Client: The target is a DUF3455 domain-containing protein from an unclassified Roseateles, possibly just one domain of it. Its sequence is: MPDEPTAAGNAIAIKIPEVPATLRPADGSRLLLQVHATGVQIYECAQGANSAWEWQFRGPEATLFNASGAKVGDHGAGPFWRLEDGSRIVGQVKASSPAPTAGAIPWLLLSVKSRSGVGGLDPVDAVQRINTVGGVAPPASECVAAATGRTVRIGYSADYLFWGVAPSR

The starting design is a 76-residue minibinder: QELLSAEELYQRMENVVEKLQYGMMRPGGMTPEQLEEFEREMEEYERQARRYPRERREFEEERRRFRALVRELRRR

What sort of site are we looking at?

Consultant: A surface of beta strands and neighbouring loops, with both greasy and polar side chains. Every structure and change in binding we discuss is a computed prediction, with no measurement behind it. The starting design has no reliable pose on the target. It is our initial reference, and any variant that outranks the reference replaces it.

Client: The first trial makes Y22F in the binder's helix 1 and R26P in the following loop. How does it fare?

Consultant: Neither old residue has contacts we can trust, and the variant ranks lower. Its placement is uncertain too, so no contact explains the drop.

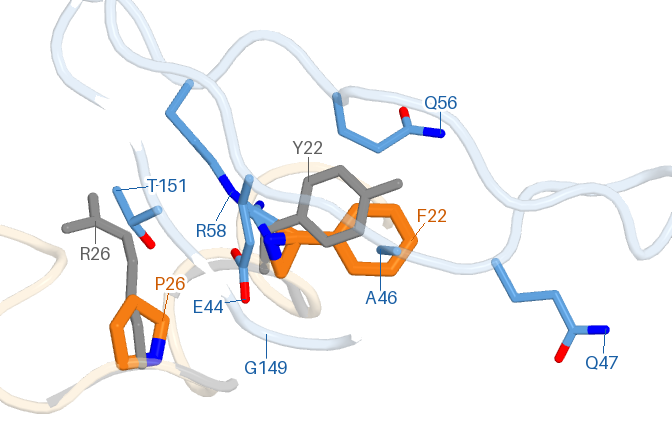
Y22F and R26P near target Gln56 and Arg58, with the old binder laid onto the new pose; old side chains are gray, new ones orange and target residues blue. The close-ups each come from a single predicted structure, whose polar contacts are dashed; only those that persist from model to model count as bonds in the text.

Client: What about M24S, in helix 1?

Consultant: Met24 likewise has no known partner. The modelled interaction gets weaker, and the pose stays unresolved. Serine offers much less hydrophobic surface, which may matter.

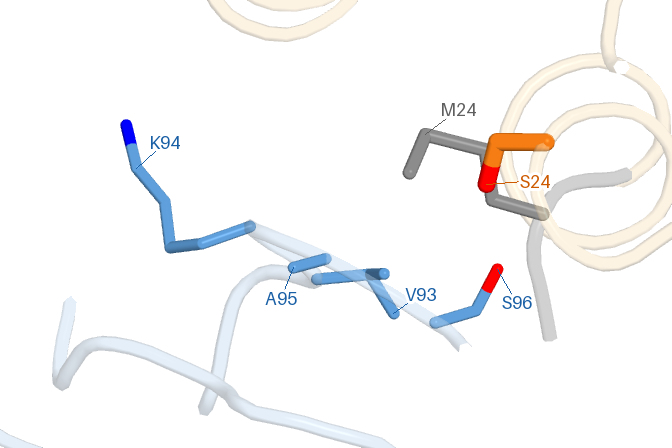
M24S with target Val93, Lys94, Ala95 and Ser96.

Client: And M25E in helix 1, with R76Q at the binder's C-terminus?

Consultant: Again, neither old residue can be placed against the target. This pair ranks lower and still has no dependable pose, so I cannot say which mutation is responsible.

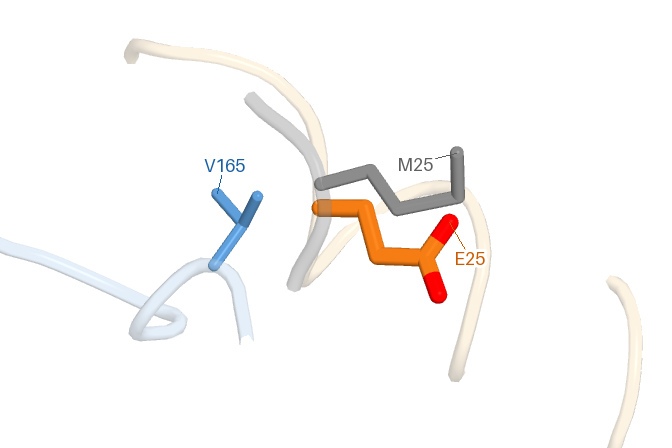
M25E near target Val165, with the old binder laid onto the new pose.

Client: What does R65Y do, in helix 3?

Consultant: Arg65 has no assignable contacts. With tyrosine there, the design ranks far higher and becomes the reference. It now has a credible pose, in which Tyr65 rests against target Gln92 and hydrogen-bonds to the backbone of target Val93. A rigid ring with a hydroxyl plausibly anchors the helix to this strand better than a flexible, charged arm.

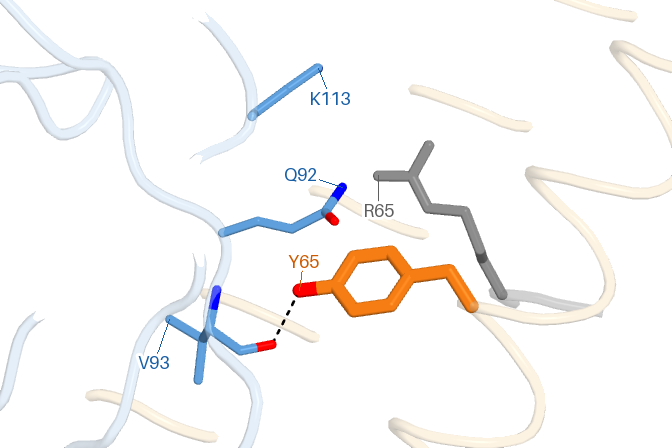
R65Y with target Gln92, Val93 and Lys113.

Client: On that background, how about M24L?

Consultant: Met24 lies against target Val93 and Ala95, and its backbone hydrogen-bonds to target Ser96. The modelled interaction gets stronger, so Leu24 is carried forward. It keeps that bond and packs against Val93 and Ser96. Binder Glu72 gains a bond to the Ser96 backbone, although binder Pro27 leaves target Ile105 and binder Gln34 loses its bond to target Glu54. Given the serine result, I infer that this spot likes hydrophobic bulk, with leucine's branched shape fitting better than methionine.

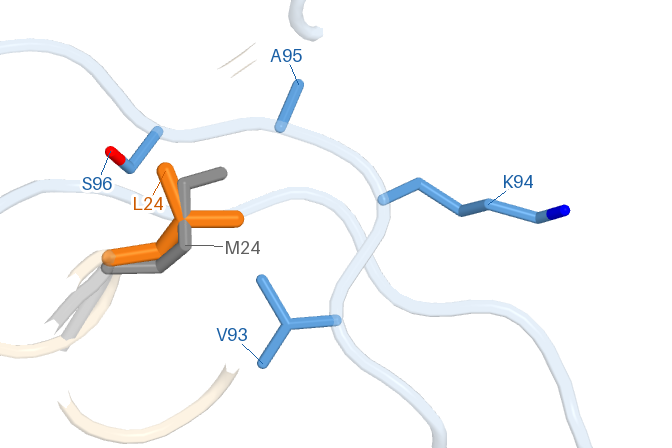
M24L with target Val93, Lys94, Ala95 and Ser96.

Client: Suppose F38Y, in helix 2, is paired with R76Q.

Consultant: Phe38 has no lasting contact with the target, while Arg76 touches and hydrogen-bonds to target Ser96. The pair ranks higher, and both enter the reference. Tyr38 also stays clear of the target, and Gln76 bonds to the Ser96 backbone. A neutral amide may suit that spot, but neither mutation is tested alone, and R76Q also appears in an earlier pair that ranks lower.

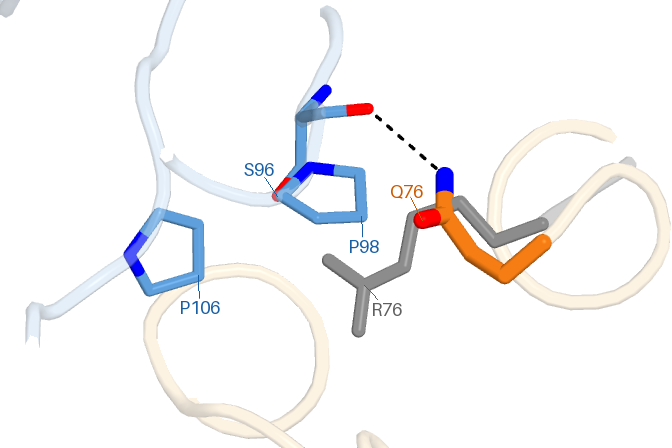
R76Q with target Ser96, Pro98 and Pro106.

Client: How do P27A, in the loop, and E33S, in helix 2, turn out?

Consultant: Pro27 sits on target Pro106 and Val136, and Glu33 has no regular partner. Together they strengthen the modelled interaction, and both are kept. Ala27 retains only Val136, while Ser33 hydrogen-bonds to target Asn50. Binder Glu37 and Tyr38 now meet target Ala49, and binder Gln34 regains its bond to target Glu54. Helix 2 seems to settle against that target loop, perhaps through a freer backbone, the small serine, or both.

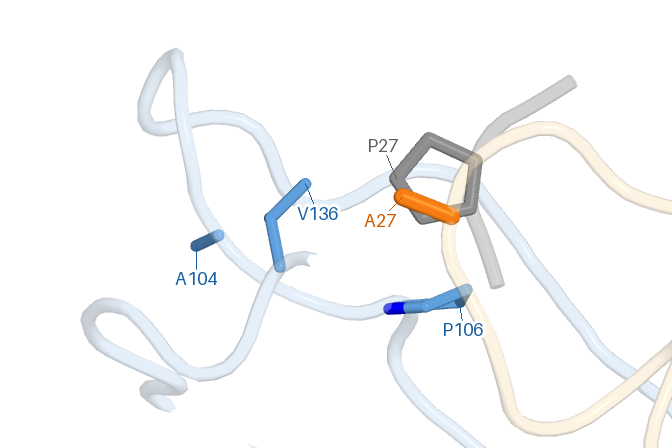
P27A with target Ala104, Pro106 and Val136.

Client: What happens with E72R, in helix 3?

Consultant: Glu72 packs against target Ala95 and hydrogen-bonds to the backbone of target Ser96. Reversing its charge lowers the ranking, so glutamate stays. Arg72 bonds to the backbone of target Lys94 instead. Binder Gln21 picks up target Gln92, but binder Arg75 and Gln76 lose their bonds to Ser96, and Arg75 leaves target Thr22. Glutamate can accept a hydrogen bond from a backbone NH, which arginine's side chain cannot, so the swap probably unseats this end of the helix.

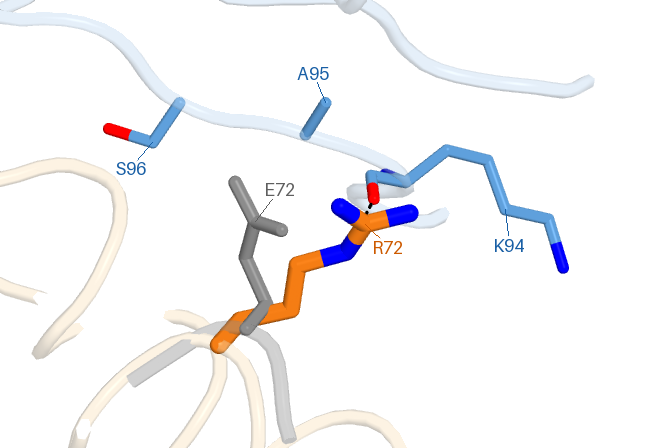
E72R with target Lys94, Ala95 and Ser96.

Client: Take E14D, Y22L, R26A and Y38I together.

Consultant: Glu14, in helix 1, only grazes target Lys113. Tyr22 lies on target Phe57, Arg26 bonds to the backbone of target Trp55, and Tyr38 touches target Ala49. The modelled interaction gets weaker, and the reference stands. Asp14 forms a salt bridge with Lys113, Leu22 and Ala26 both touch Phe57, and binder Lys19 no longer sits near the like charge of target Arg58. However, the Trp55 bond and Tyr38's contact are gone. Those losses may outweigh the gains, though no single mutation can be blamed.

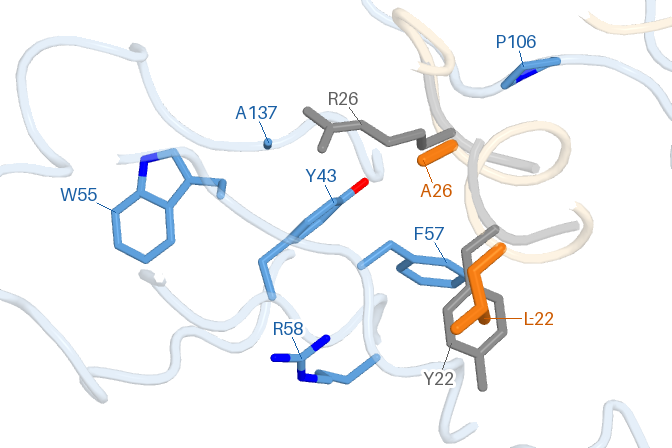
R26A and Y22L with target Tyr43, Trp55, Phe57 and Arg58.

Client: And the combination of K19Q, L24K, Y65Q and E72Y?

Consultant: Lys19 bonds to target Gln56 while sitting close to target Arg58. Leu24, Tyr65 and Glu72 hold the target stretch from Gln92 to Ser96. This variant ranks far lower and is dropped. It has no trustworthy pose, plausibly because so much of the grip on that stretch changes at once, including a charge replacing the hydrophobic Leu24.

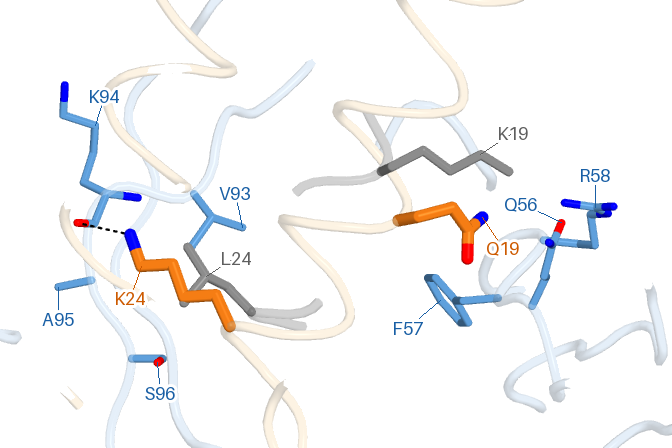
L24K and K19Q with target Gln56, Arg58, Val93 and Ser96.

Client: What of Y22P, L24M, E72K and R75L?

Consultant: Tyr22 rests on target Phe57, Leu24 on target Val93 and Ser96, and Glu72 on target Ala95. Glu72 and Arg75 bond to the Ser96 backbone, and Arg75 also touches target Thr22. The modelled interaction becomes far weaker, so nothing is kept. The binder can no longer be placed with confidence. Proline may distort helix 1, and the helix 3 mutations may undo the Ser96 bonds. Met24 is a less likely cause, since an earlier design holds its pose with it.

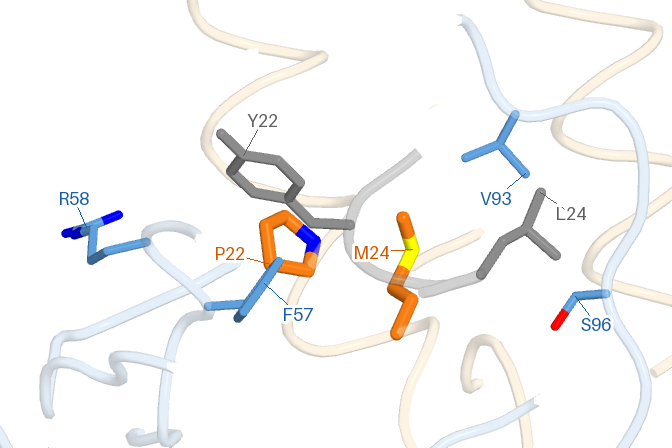
L24M and Y22P with target Phe57, Arg58, Val93 and Ser96, the variant laid onto the earlier design's pose.

Client: How does Q34A do by itself, in helix 2?

Consultant: Gln34 touches target Ala49 and hydrogen-bonds to target Glu54. The ranking is essentially unchanged, and the reference stays. Ala34 just brushes target Ala49 and Asn50, so the Glu54 bond appears dispensable, perhaps because water serves those polar groups equally well.

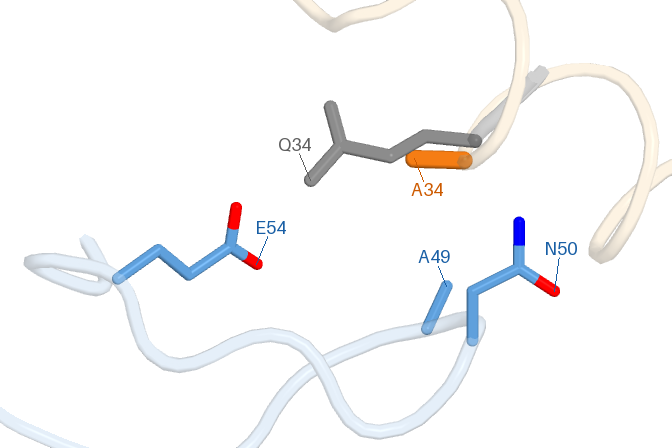
Q34A with target Ala49, Asn50 and Glu54.

Client: And Q34A along with P32E, also in helix 2?

Consultant: Gln34 starts with the same partners, and Pro32 has no persistent one. The modelled interaction holds about level, so neither is adopted. Glu32 stays off the target and Ala34 again makes only glancing contact, which suggests position 32 matters little here.

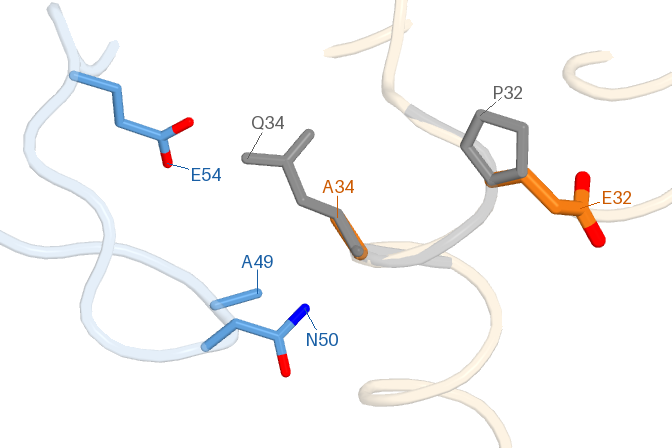
Q34A and P32E with target Ala49, Asn50 and Glu54.

Client: What if Q34A comes with E18Q, T31S and E61R?

Consultant: Gln34 again meets target Ala49 and Glu54. Glu18 in helix 1, Thr31 in the loop and Glu61 in helix 3 have no stable target contacts. This set ranks higher and becomes the reference. Gln18 hydrogen-bonds to the backbone of target Gly78, as does binder Tyr22, which also reaches target Gly59. Ser31 bonds to target Asn50, and Ala34 and binder Glu37 pack against it. Arg61 stays off the target, and binder Arg75 leaves target Thr22. Since Q34A alone changes little, the gain probably needs some of the other mutations, with the new bonds to Gly78 and Asn50 as candidate explanations.

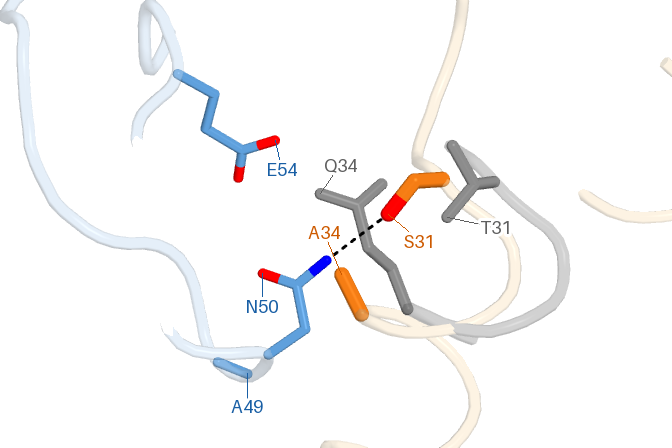
Q34A and T31S with target Ala49, Asn50 and Glu54.

Client: How about M25F with E72T?

Consultant: Met25 nestles among target Phe57, Pro79, Val93 and Leu108, its backbone bonded to target Arg129. Glu72 holds target Ala95 and Ser96. The pair ranks lower and is set aside. Phe25 keeps methionine's contacts and adds target Leu110, binder Gln21 meets target Gln92, and binder Lys19 moves away from target Arg58. But Thr72 hardly reaches target Lys94 and Ser96, and binder Gln76 loses its Ser96 bond. That echoes E72R, so I suspect the loss of glutamate, although phenylalanine could also crowd the pocket.

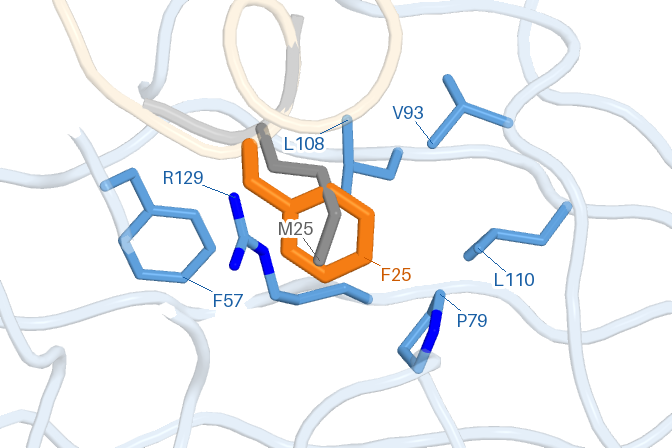
M25F with target Phe57, Pro79, Val93, Leu108, Leu110 and Arg129.

Client: Which design is best overall?

Consultant: The one carrying E18Q, M24L, P27A, T31S, E33S, Q34A, F38Y, E61R, R65Y and R76Q. It ranks far above the start, and its interface is predicted with confidence: QELLSAEELYQRMENVVQKLQYGLMRAGGMSPSALEEYEREMEEYERQARRYPRERREFERERRYFRALVRELRRQ

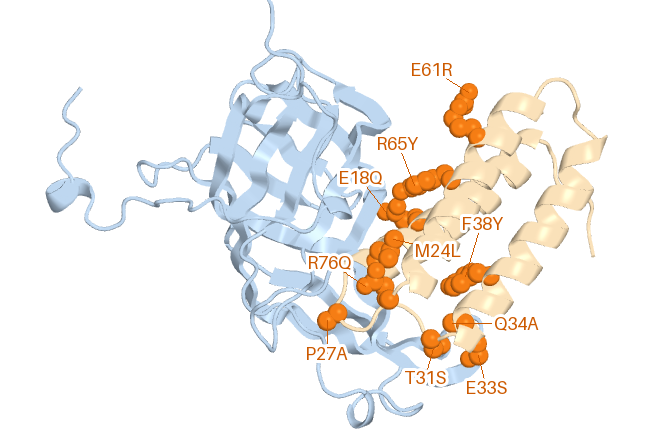
The final complex, with the target pale blue, the binder pale orange and side chains that differ from the start as orange spheres.

Client: So what does this target want from a binder?

Consultant: The predictions favor a grip on the target stretch from Gln92 to Ser96, combining packing with hydrogen bonds to its backbone. The clearest single-mutation evidence supports tyrosine at binder position 65, leucine at 24 and glutamate over arginine at 72. Binder Gln21 and Gln76 add neutral hydrogen bonds along the same stretch.

Beside it, binder Met25 fills a hydrophobic pocket, while Tyr22 and Arg26 lie on target Phe57 and bond to nearby target backbone. Binder Gln18 reaches target Gly78, and small residues at 31, 33 and 34 fit around target Asn50. These preferences are less certain, because they rest largely on grouped mutations.

The predictions argue against a small polar residue at 24 or arginine at 72. More tentatively, they disfavor other replacements for Glu72, a charge at 24 or 25, and proline within helix 1. They also caution against trading the backbone hydrogen bonds for a new salt bridge or extra packing.